Side-chain swaps in a minibinder against a bacterial DUF4276 family protein

The binder covers a surface of helices, strands and loops on its target, a bacterial DUF4276 family protein, where hydrophobic side chains lie among charged ones. It is 71 residues long and meets that surface with two helices.

Target sequence: MWRRGGVKRRRVIFIGVEGKSDRAFVQFLQRICDAAGLHLHLDVKSATGGDSLQVVDHARRRLIRHPDRRSLKVRLVLLDSDRIEQDRRAGRDALAEASRRRLDVVLMTPNLEGLLVRLHEGRETHRIGAGDAEVQLQRLWPEYDKGSLSADQLVRRFTLADLTRAARHDPQLRELLDALGL

Starting binder: QAGELSAEELQRRLHRYFKDYKRALRKAADAEDDDDEEAQRLAEAEVRENRKKFYAYFELYERSARQQQQQ

Predicted complex (target, then binder):
Amino acid sequence: MWRRGGVKRRRVIFIGVEGKSDRAFVQFLQRICDAAGLHLHLDVKSATGGDSLQVVDHARRRLIRHPDRRSLKVRLVLLDSDRIEQDRRAGRDALAEASRRRLDVVLMTPNLEGLLVRLHEGRETHRIGAGDAEVQLQRLWPEYDKGSLSADQLVRRFTLADLTRAARHDPQLRELLDALGL
Amino acid sequence: QAGELSAEELQRRLHRYFKDYKRALRKAADAEDDDDEEAQRLAEAEVRENRKKFYAYFELYERSARQQQQQ
Repeated sequence: MWRRGGVKRRRVIFIGVEGKSDRAFVQFLQRICDAAGLHLHLDVKSATGGDSLQVVDHARRRLIRHPDRRSLKVRLVLLDSDRIEQDRRAGRDALAEASRRRLDVVLMTPNLEGLLVRLHEGRETHRIGAGDAEVQLQRLWPEYDKGSLSADQLVRRFTLADLTRAARHDPQLRELLDALGL
Repeated sequence: QAGELSAEELQRRLHRYFKDYKRALRKAADAEDDDDEEAQRLAEAEVRENRKKFYAYFELYERSARQQQQQ
């Protein structure tokens, strides 16, 4: 009963992201969800970079054409917190646009690299400025390369326990994990 | 501000104000969709107040991060 007409459809969670490294992070989260026995699919749509409003607009365009758009109950966009105010002052208000499009924004503070630093044991409360996150990550993880980051690398380095430990000190990460059932 | 906020308290407050800001933005969007002028006016005022709080704490967070980095 587990394959054919009785095959249970996975719950789909839509996640808009900025680029390849963010996509790799979401793919890593999919691996964690699978290992936890969760029956869901993280449908990640990656922009090709750009400012925070461009990321939201890309997600909106992909959501409009999504085959499951009517049944999507969880629709997220991951944004770097270090770009939000700069873009708003320049007339590009990603948060307002996401709200109009019913996309829920989760912030990575200051960005993905800062989040990845905090996944390391003993670094959970480490505060990192926007311009320093990649350097700080490379001190802990010398092989880190933003352009080649993969889910396989993340799975080898981090576990669910690391995510849970970091989430005790990062409420945005906690909310992301909660949305996934983790 | 009376004493320095701990890193955890600062992040907790930033998170709370971010949620309030998003909620206000959603109310404003809903009011616009409903063509409800009074609700829109109230929601826009709420947006302005929560934006002010969120970015004030965001600036404190950034300053705290720079200070930690210098140590």

All structures, gains and losses described here are computational estimates, not measurements. Each candidate makes three swaps in the parent sequence, the best binder so far, so no outcome isolates a single swap. Every residue numbered above 71 belongs to the target, and the others named belong to the binder.

1. Should I prioritize p.Glu8Lys/p.Phe18Met/p.Lys22Leu when choosing which binders to make? Result: No; predicted binding falls sharply. On the binder's first helix, Met18 keeps the ring's contacts with target Leu107 and Gln172 but loses Leu95 and Val105. Leu22 reaches Leu95, yet cannot replace lysine's salt bridge to Asp104 or its hydrogen bond to the Val105 backbone. Position 8 only grazes the target either way, so the other two swaps are likelier causes.

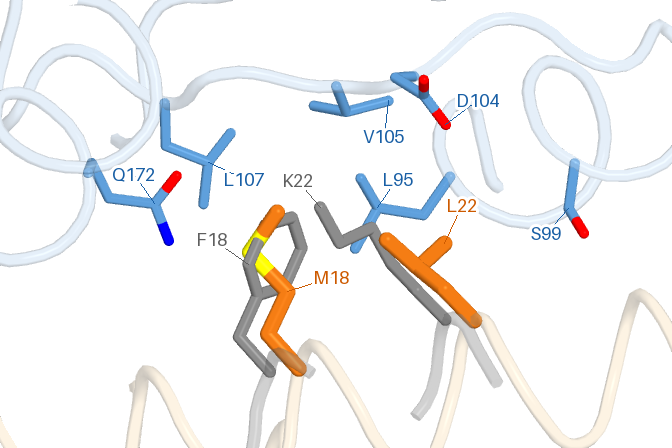
The p.Phe18Met/p.Lys22Leu swaps, with old side chains gray, new ones orange, and target residues including Leu95, Asp104 and Val105 blue. Only one of the repeated predictions is pictured each time, with dashes for its possible hydrogen bonds; the description keeps to bonds found in a majority of the models.

2. For binding to the target, is p.Arg26Gln/p.Tyr55Phe/p.Ser64Ala an upgrade or a downgrade? Result: A predicted downgrade. Gln26 removes a positive charge near target Arg102, and on the second helix Phe55 rests against Ile84, Glu85 and Arg88 as tyrosine does. Ala64, however, lacks the hydroxyl that bonds to target Arg127, a loss that may outweigh any relief from repulsion.

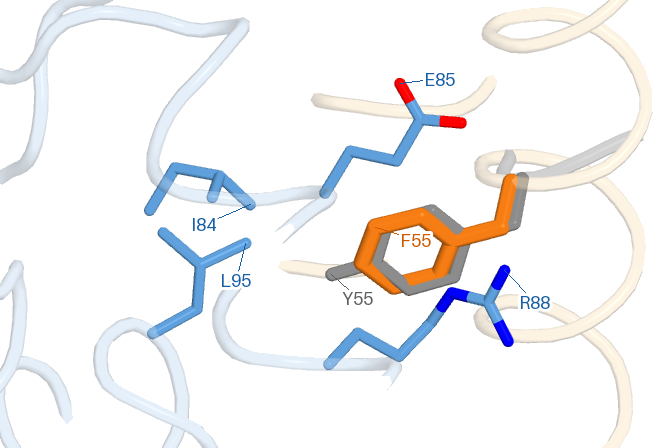
The p.Tyr55Phe swap beside target Ile84, Glu85 and Arg88.

3. Does p.Gln11Asp/p.Leu14Phe/p.Tyr55Leu sacrifice binding strength? Result: No, modelled strength improves, and this becomes the parent sequence. Position 11 trades packing against target Pro171 for a salt bridge with Arg127, while the larger Phe14 just reaches Leu107, Thr109 and Gln172. Leu55 keeps only the Glu85 contact, and binder His15 loses its hydrogen bond to Gln172. The new charge pair plausibly outweighs these losses.

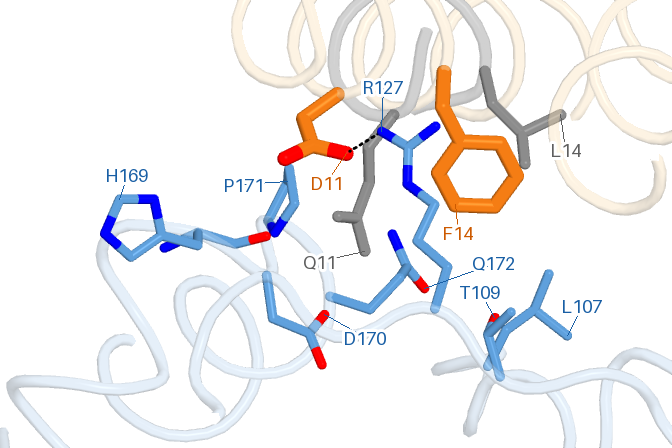
The p.Gln11Asp/p.Leu14Phe swaps with target Leu107, Thr109, Arg127 and Pro171.

4. Should I prioritize p.Arg51Lys/p.Leu55Asp/p.Phe58Val? Result: No; computed binding drops steeply. Lys51 leaves a positive charge beside target Arg88, Asp55 forms a salt bridge with that arginine, and position 58 moves its contact from Ser81 to Glu85. The bridge may be poor compensation for stripping hydrophobic bulk from the second helix.

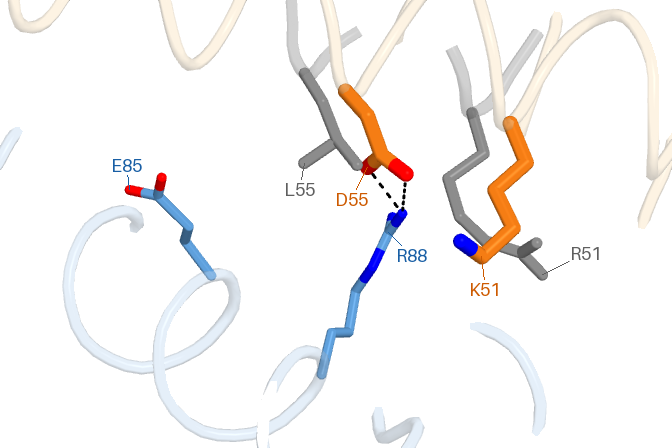
The p.Arg51Lys/p.Leu55Asp swaps near target Glu85 and Arg88.

5. Is p.Leu10Val/p.Lys22Arg/p.Phe54Leu an upgrade or a downgrade? Result: A large downgrade in predicted binding. Arg22 preserves lysine's links to the target's Val105 backbone and Glu175, its salt-bridge partner in this parent sequence. Suspicion therefore falls on the two smaller side chains: Val10 no longer reaches Arg127, and Leu54 gives up Leu107 and only brushes Leu95.

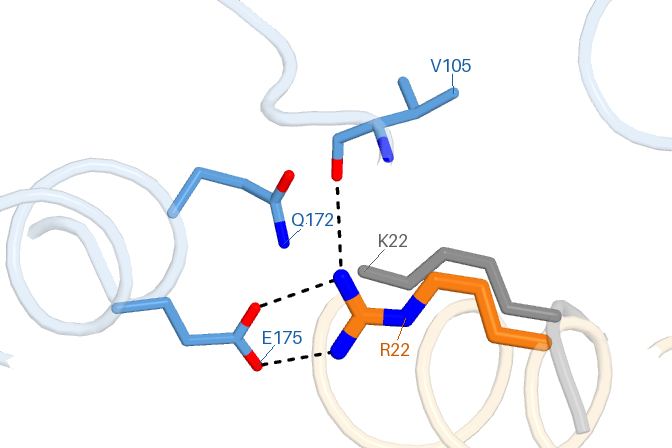
The p.Lys22Arg swap with target Val105, Gln172 and Glu175.

6. Does p.Ala7Val/p.Phe18Tyr/p.Arg51Tyr sacrifice binding strength? Result: Yes, the predicted loss is severe. The candidate cannot be placed reliably on the target, so its contacts are unknown. In the parent sequence, Ala7 meets target Arg127, Arg51 meets Arg88, and Phe18 lies among Leu95, Val105 and Leu107. An added hydroxyl might suit that greasy patch poorly, but this is conjecture.

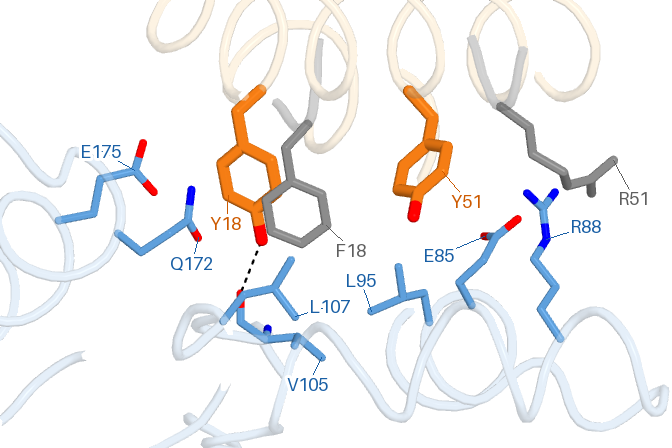
The p.Phe18Tyr/p.Arg51Tyr swaps with target Arg88, Leu95, Val105 and Leu107.

7. Does p.Asp11Glu/p.Leu25Phe/p.Arg51Met deserve priority? Result: No; binding is expected to fall a long way. Locally the changes look attractive: Glu11 pairs with both target Arg118 and Arg127, and Met51 removes a like charge beside Arg88. But the bulkier Phe25 leaves Leu95 for Ser99 and Arg100, while binder Ala65 and Gln68 lose hold of Ile128 and Arg127, respectively. Poorer seating of the second helix's end may explain the decline.

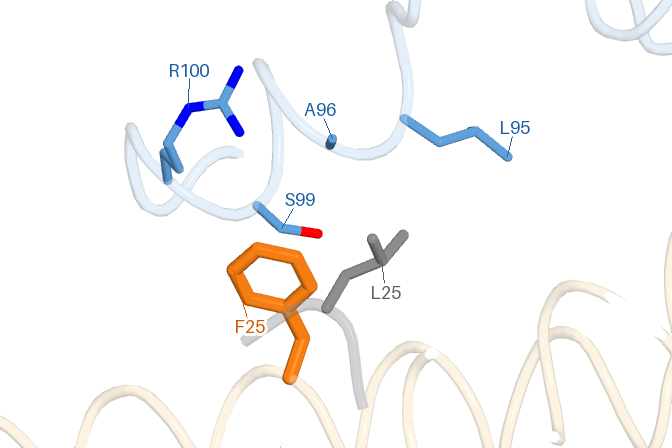
The p.Leu25Phe swap beside target Leu95, Ala96, Ser99 and Arg100.

8. Is p.Phe14Val/p.Tyr61Phe/p.Ala65Phe an upgrade or a downgrade? Result: A major computed downgrade. Val14 makes no lasting contact, and Phe61 lacks the hydroxyl that bonds to the target's Ile128 backbone. Phe65 spreads across Arg127, Ile128 and Gly129, but the binder shifts and its Phe54 leaves Leu107. A ring at 65 may be too large for this loop.

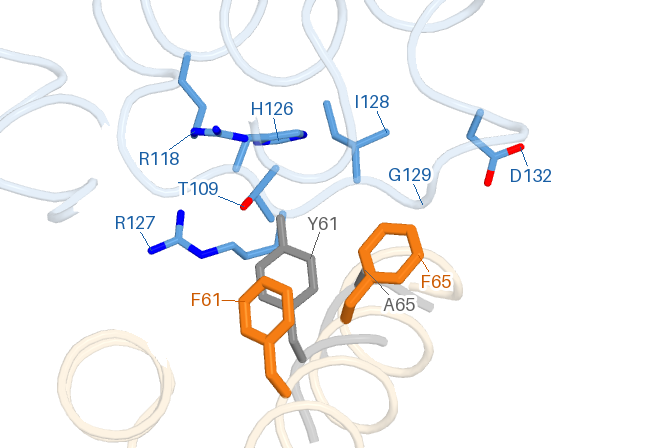
The p.Tyr61Phe/p.Ala65Phe swaps with target Thr109, Arg127, Ile128 and Gly129.

9. Does p.Tyr21Asp/p.Arg51Tyr/p.Gln68Val cost binding strength? Result: Yes, a great deal, by prediction. No dependable bound arrangement emerges to explain why. The swaps remove Tyr21, which lies on target Leu95, and Gln68, which bonds to the Arg127 backbone. Candidate 6 also carries Tyr51 and also resists placement, making that swap suspect without proving it responsible.

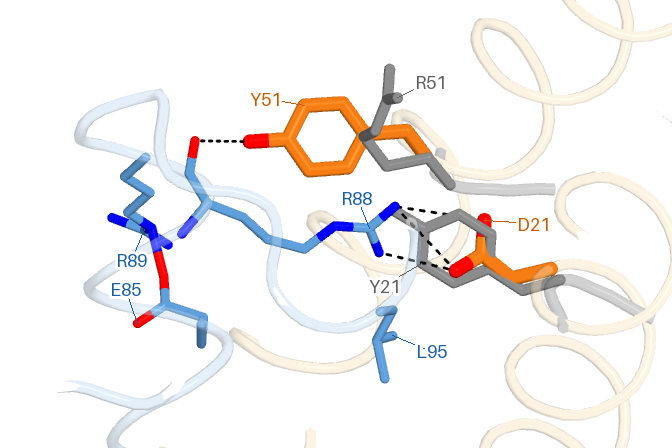
The p.Tyr21Asp/p.Arg51Tyr swaps with target Glu85, Arg88, Arg89 and Leu95.

10. Should I prioritize making p.His15Phe/p.Glu59Asp/p.Ala65Val? Result: Yes; predicted binding rises, and the candidate becomes the parent sequence. Where histidine touches target Pro171 and Glu175, the more hydrophobic Phe15 covers Thr109, Pro171 and Gln172. Asp59 makes a salt bridge with Arg88 that the longer glutamate does not, and Val65 stays against Arg127 and Ile128. Binder Tyr21 also gains a hydrogen bond to Asp93, so packing and polar pairing may both contribute.

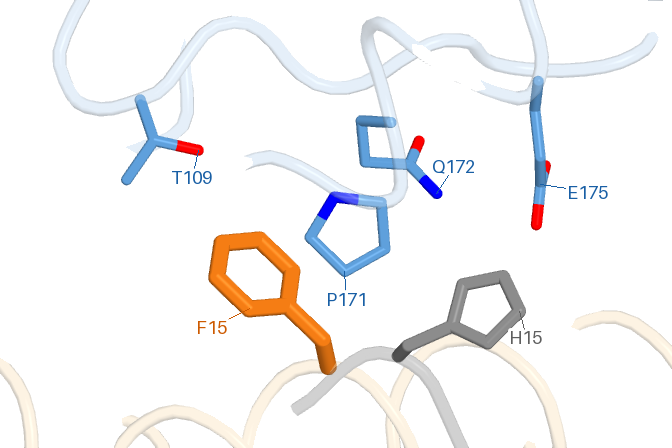
The p.His15Phe swap with target Thr109, Pro171, Gln172 and Glu175.

11. Is p.Phe14Lys/p.Phe18Leu/p.Phe58Lys an upgrade or a downgrade? Result: A steep downgrade in modelled binding. Lys14 loses target Leu107, Leu18 loses Leu95 and Val105, and Lys58 exchanges packing against Ile84 and Glu85 for a bond to the Ser81 backbone. Binder Asp11 also loses its bridge to Arg127. Putting charges where rings cover hydrophobic side chains is probably costly.

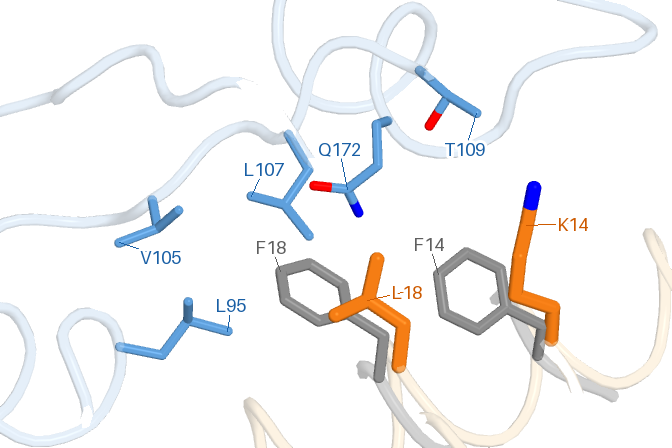
The p.Phe14Lys/p.Phe18Leu swaps near target Leu95, Val105, Leu107 and Thr109.

12. Does p.Lys22Ser/p.Asp59Asn/p.Glu62Leu sacrifice binding strength? Result: Yes, computed strength falls heavily. Ser22 is too short to keep lysine's links to target Asp104, Glu175 and the Val105 backbone, and neutral Asn59 loses the bridge to Arg88. Position 62 has no stable contact either way. The lost charge pairs are the likely cause, despite a new one between binder Lys19 and Glu175.

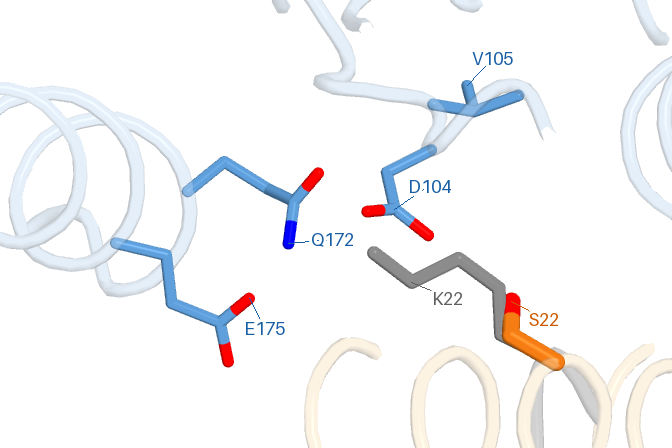
The p.Lys22Ser swap with target Asp104, Val105 and Glu175.

13. Should p.Phe15Ile/p.Leu55Gln/p.Gln69Leu take priority? Result: No; predicted binding falls. Ile15 holds target Pro171 but not Thr109 or Gln172, suggesting that a branched chain covers this spot less well than a flat ring. Polar Gln55 touches Glu85 instead of Arg88, and Leu69 loses glutamine's faint contacts around Asp132.

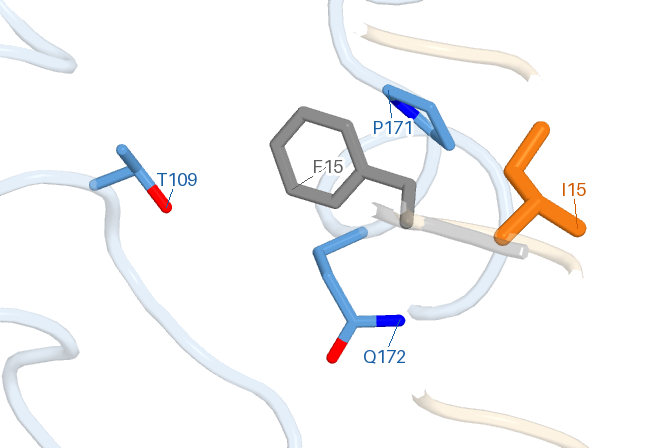
The p.Phe15Ile swap beside target Thr109, Pro171 and Gln172.

14. Is p.Phe15Leu/p.Ala29Met/p.Leu55Ala an upgrade or a downgrade? Result: A large predicted downgrade. Leu15, like isoleucine, keeps only target Pro171. Small Ala55 scarcely reaches Arg88, and binder Asp59 loses its bridge to that arginine. Met29 finds Ser99 and Arg100, apparently too little to offset the thinner packing elsewhere.

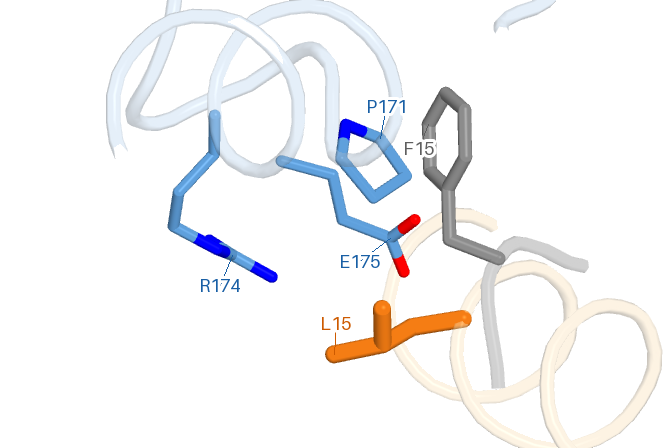
The p.Phe15Leu swap near target Pro171, Arg174 and Glu175, with the old binder laid onto the new pose.

15. Does p.Phe18Leu/p.Asp33Glu/p.Asp34Ala sacrifice binding strength? Result: No, predicted strength improves, and the swaps are kept. Leu18 retains target Leu107 and Gln172 while losing Leu95 and Val105, Glu33 preserves a bridge to Arg102, and position 34 stays off the interface. Binder Lys22 gains a bond to Gln172, and Phe54 reaches Ile84, though Phe14 and Phe15 each lose some packing. The contacts do not clearly explain the gain; glutamate and alanine may help by favoring a helix more than aspartate does. The outcome also points to the lysines, more than Leu18, as the trouble in candidate 11.

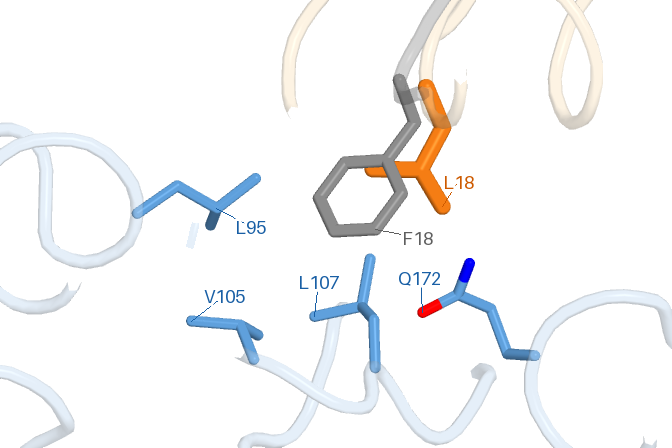
The p.Phe18Leu swap with target Leu95, Val105, Leu107 and Gln172.

Candidate 15 is the best overall, with predicted binding far better than the starting binder's. It carries the swaps of candidates 3, 10 and 15, and its interface is modelled with confidence.

Final binder: QAGELSAEELDRRFFRYLKDYKRALRKAADAEEADDEEAQRLAEAEVRENRKKFLAYFDLYERSVRQQQQQ

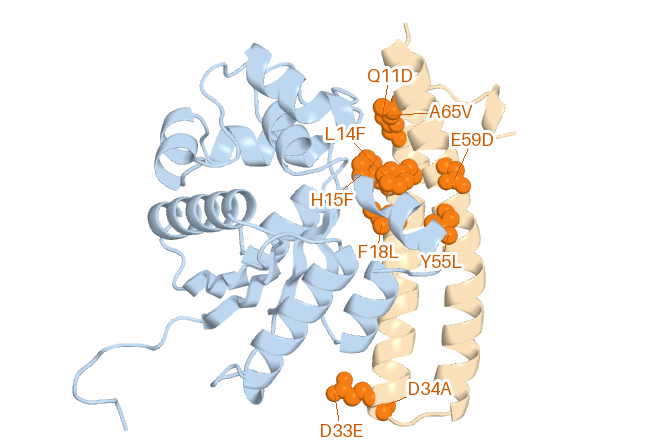
The whole final complex, with the target pale blue, the binder pale orange, and side chains that differ from the start as orange spheres.

What does this target want from a binder? The predictions favor acidic side chains facing its arginines: binder Asp11 at Arg127, Asp59 at Arg88, and Asp30 and Glu33 at Arg102. They also favor a long, positive side chain at 22, where lysine reaches the target's Val105 backbone, Gln172 and Glu175.

For packing, they favor rings at binder position 15 against Pro171 and at 54 and 58 against Ile84, with leucines at 18, 25 and 55 against Leu107, Leu95 and Arg88, respectively. Tyr21 both covers target Leu95 and bonds to Asp93. Along the target's Arg127 loop, they prefer a compact side chain at 65 between hydrogen-bonding Ser64 and Gln68.

The predictions argue against shortening Lys22, replacing the rings at 14, 15, 54 or 58 with smaller or charged groups, making 55 tiny or strongly polar, and adding rings at 25, 51 or 65. Each preference is inferred from swaps made in groups.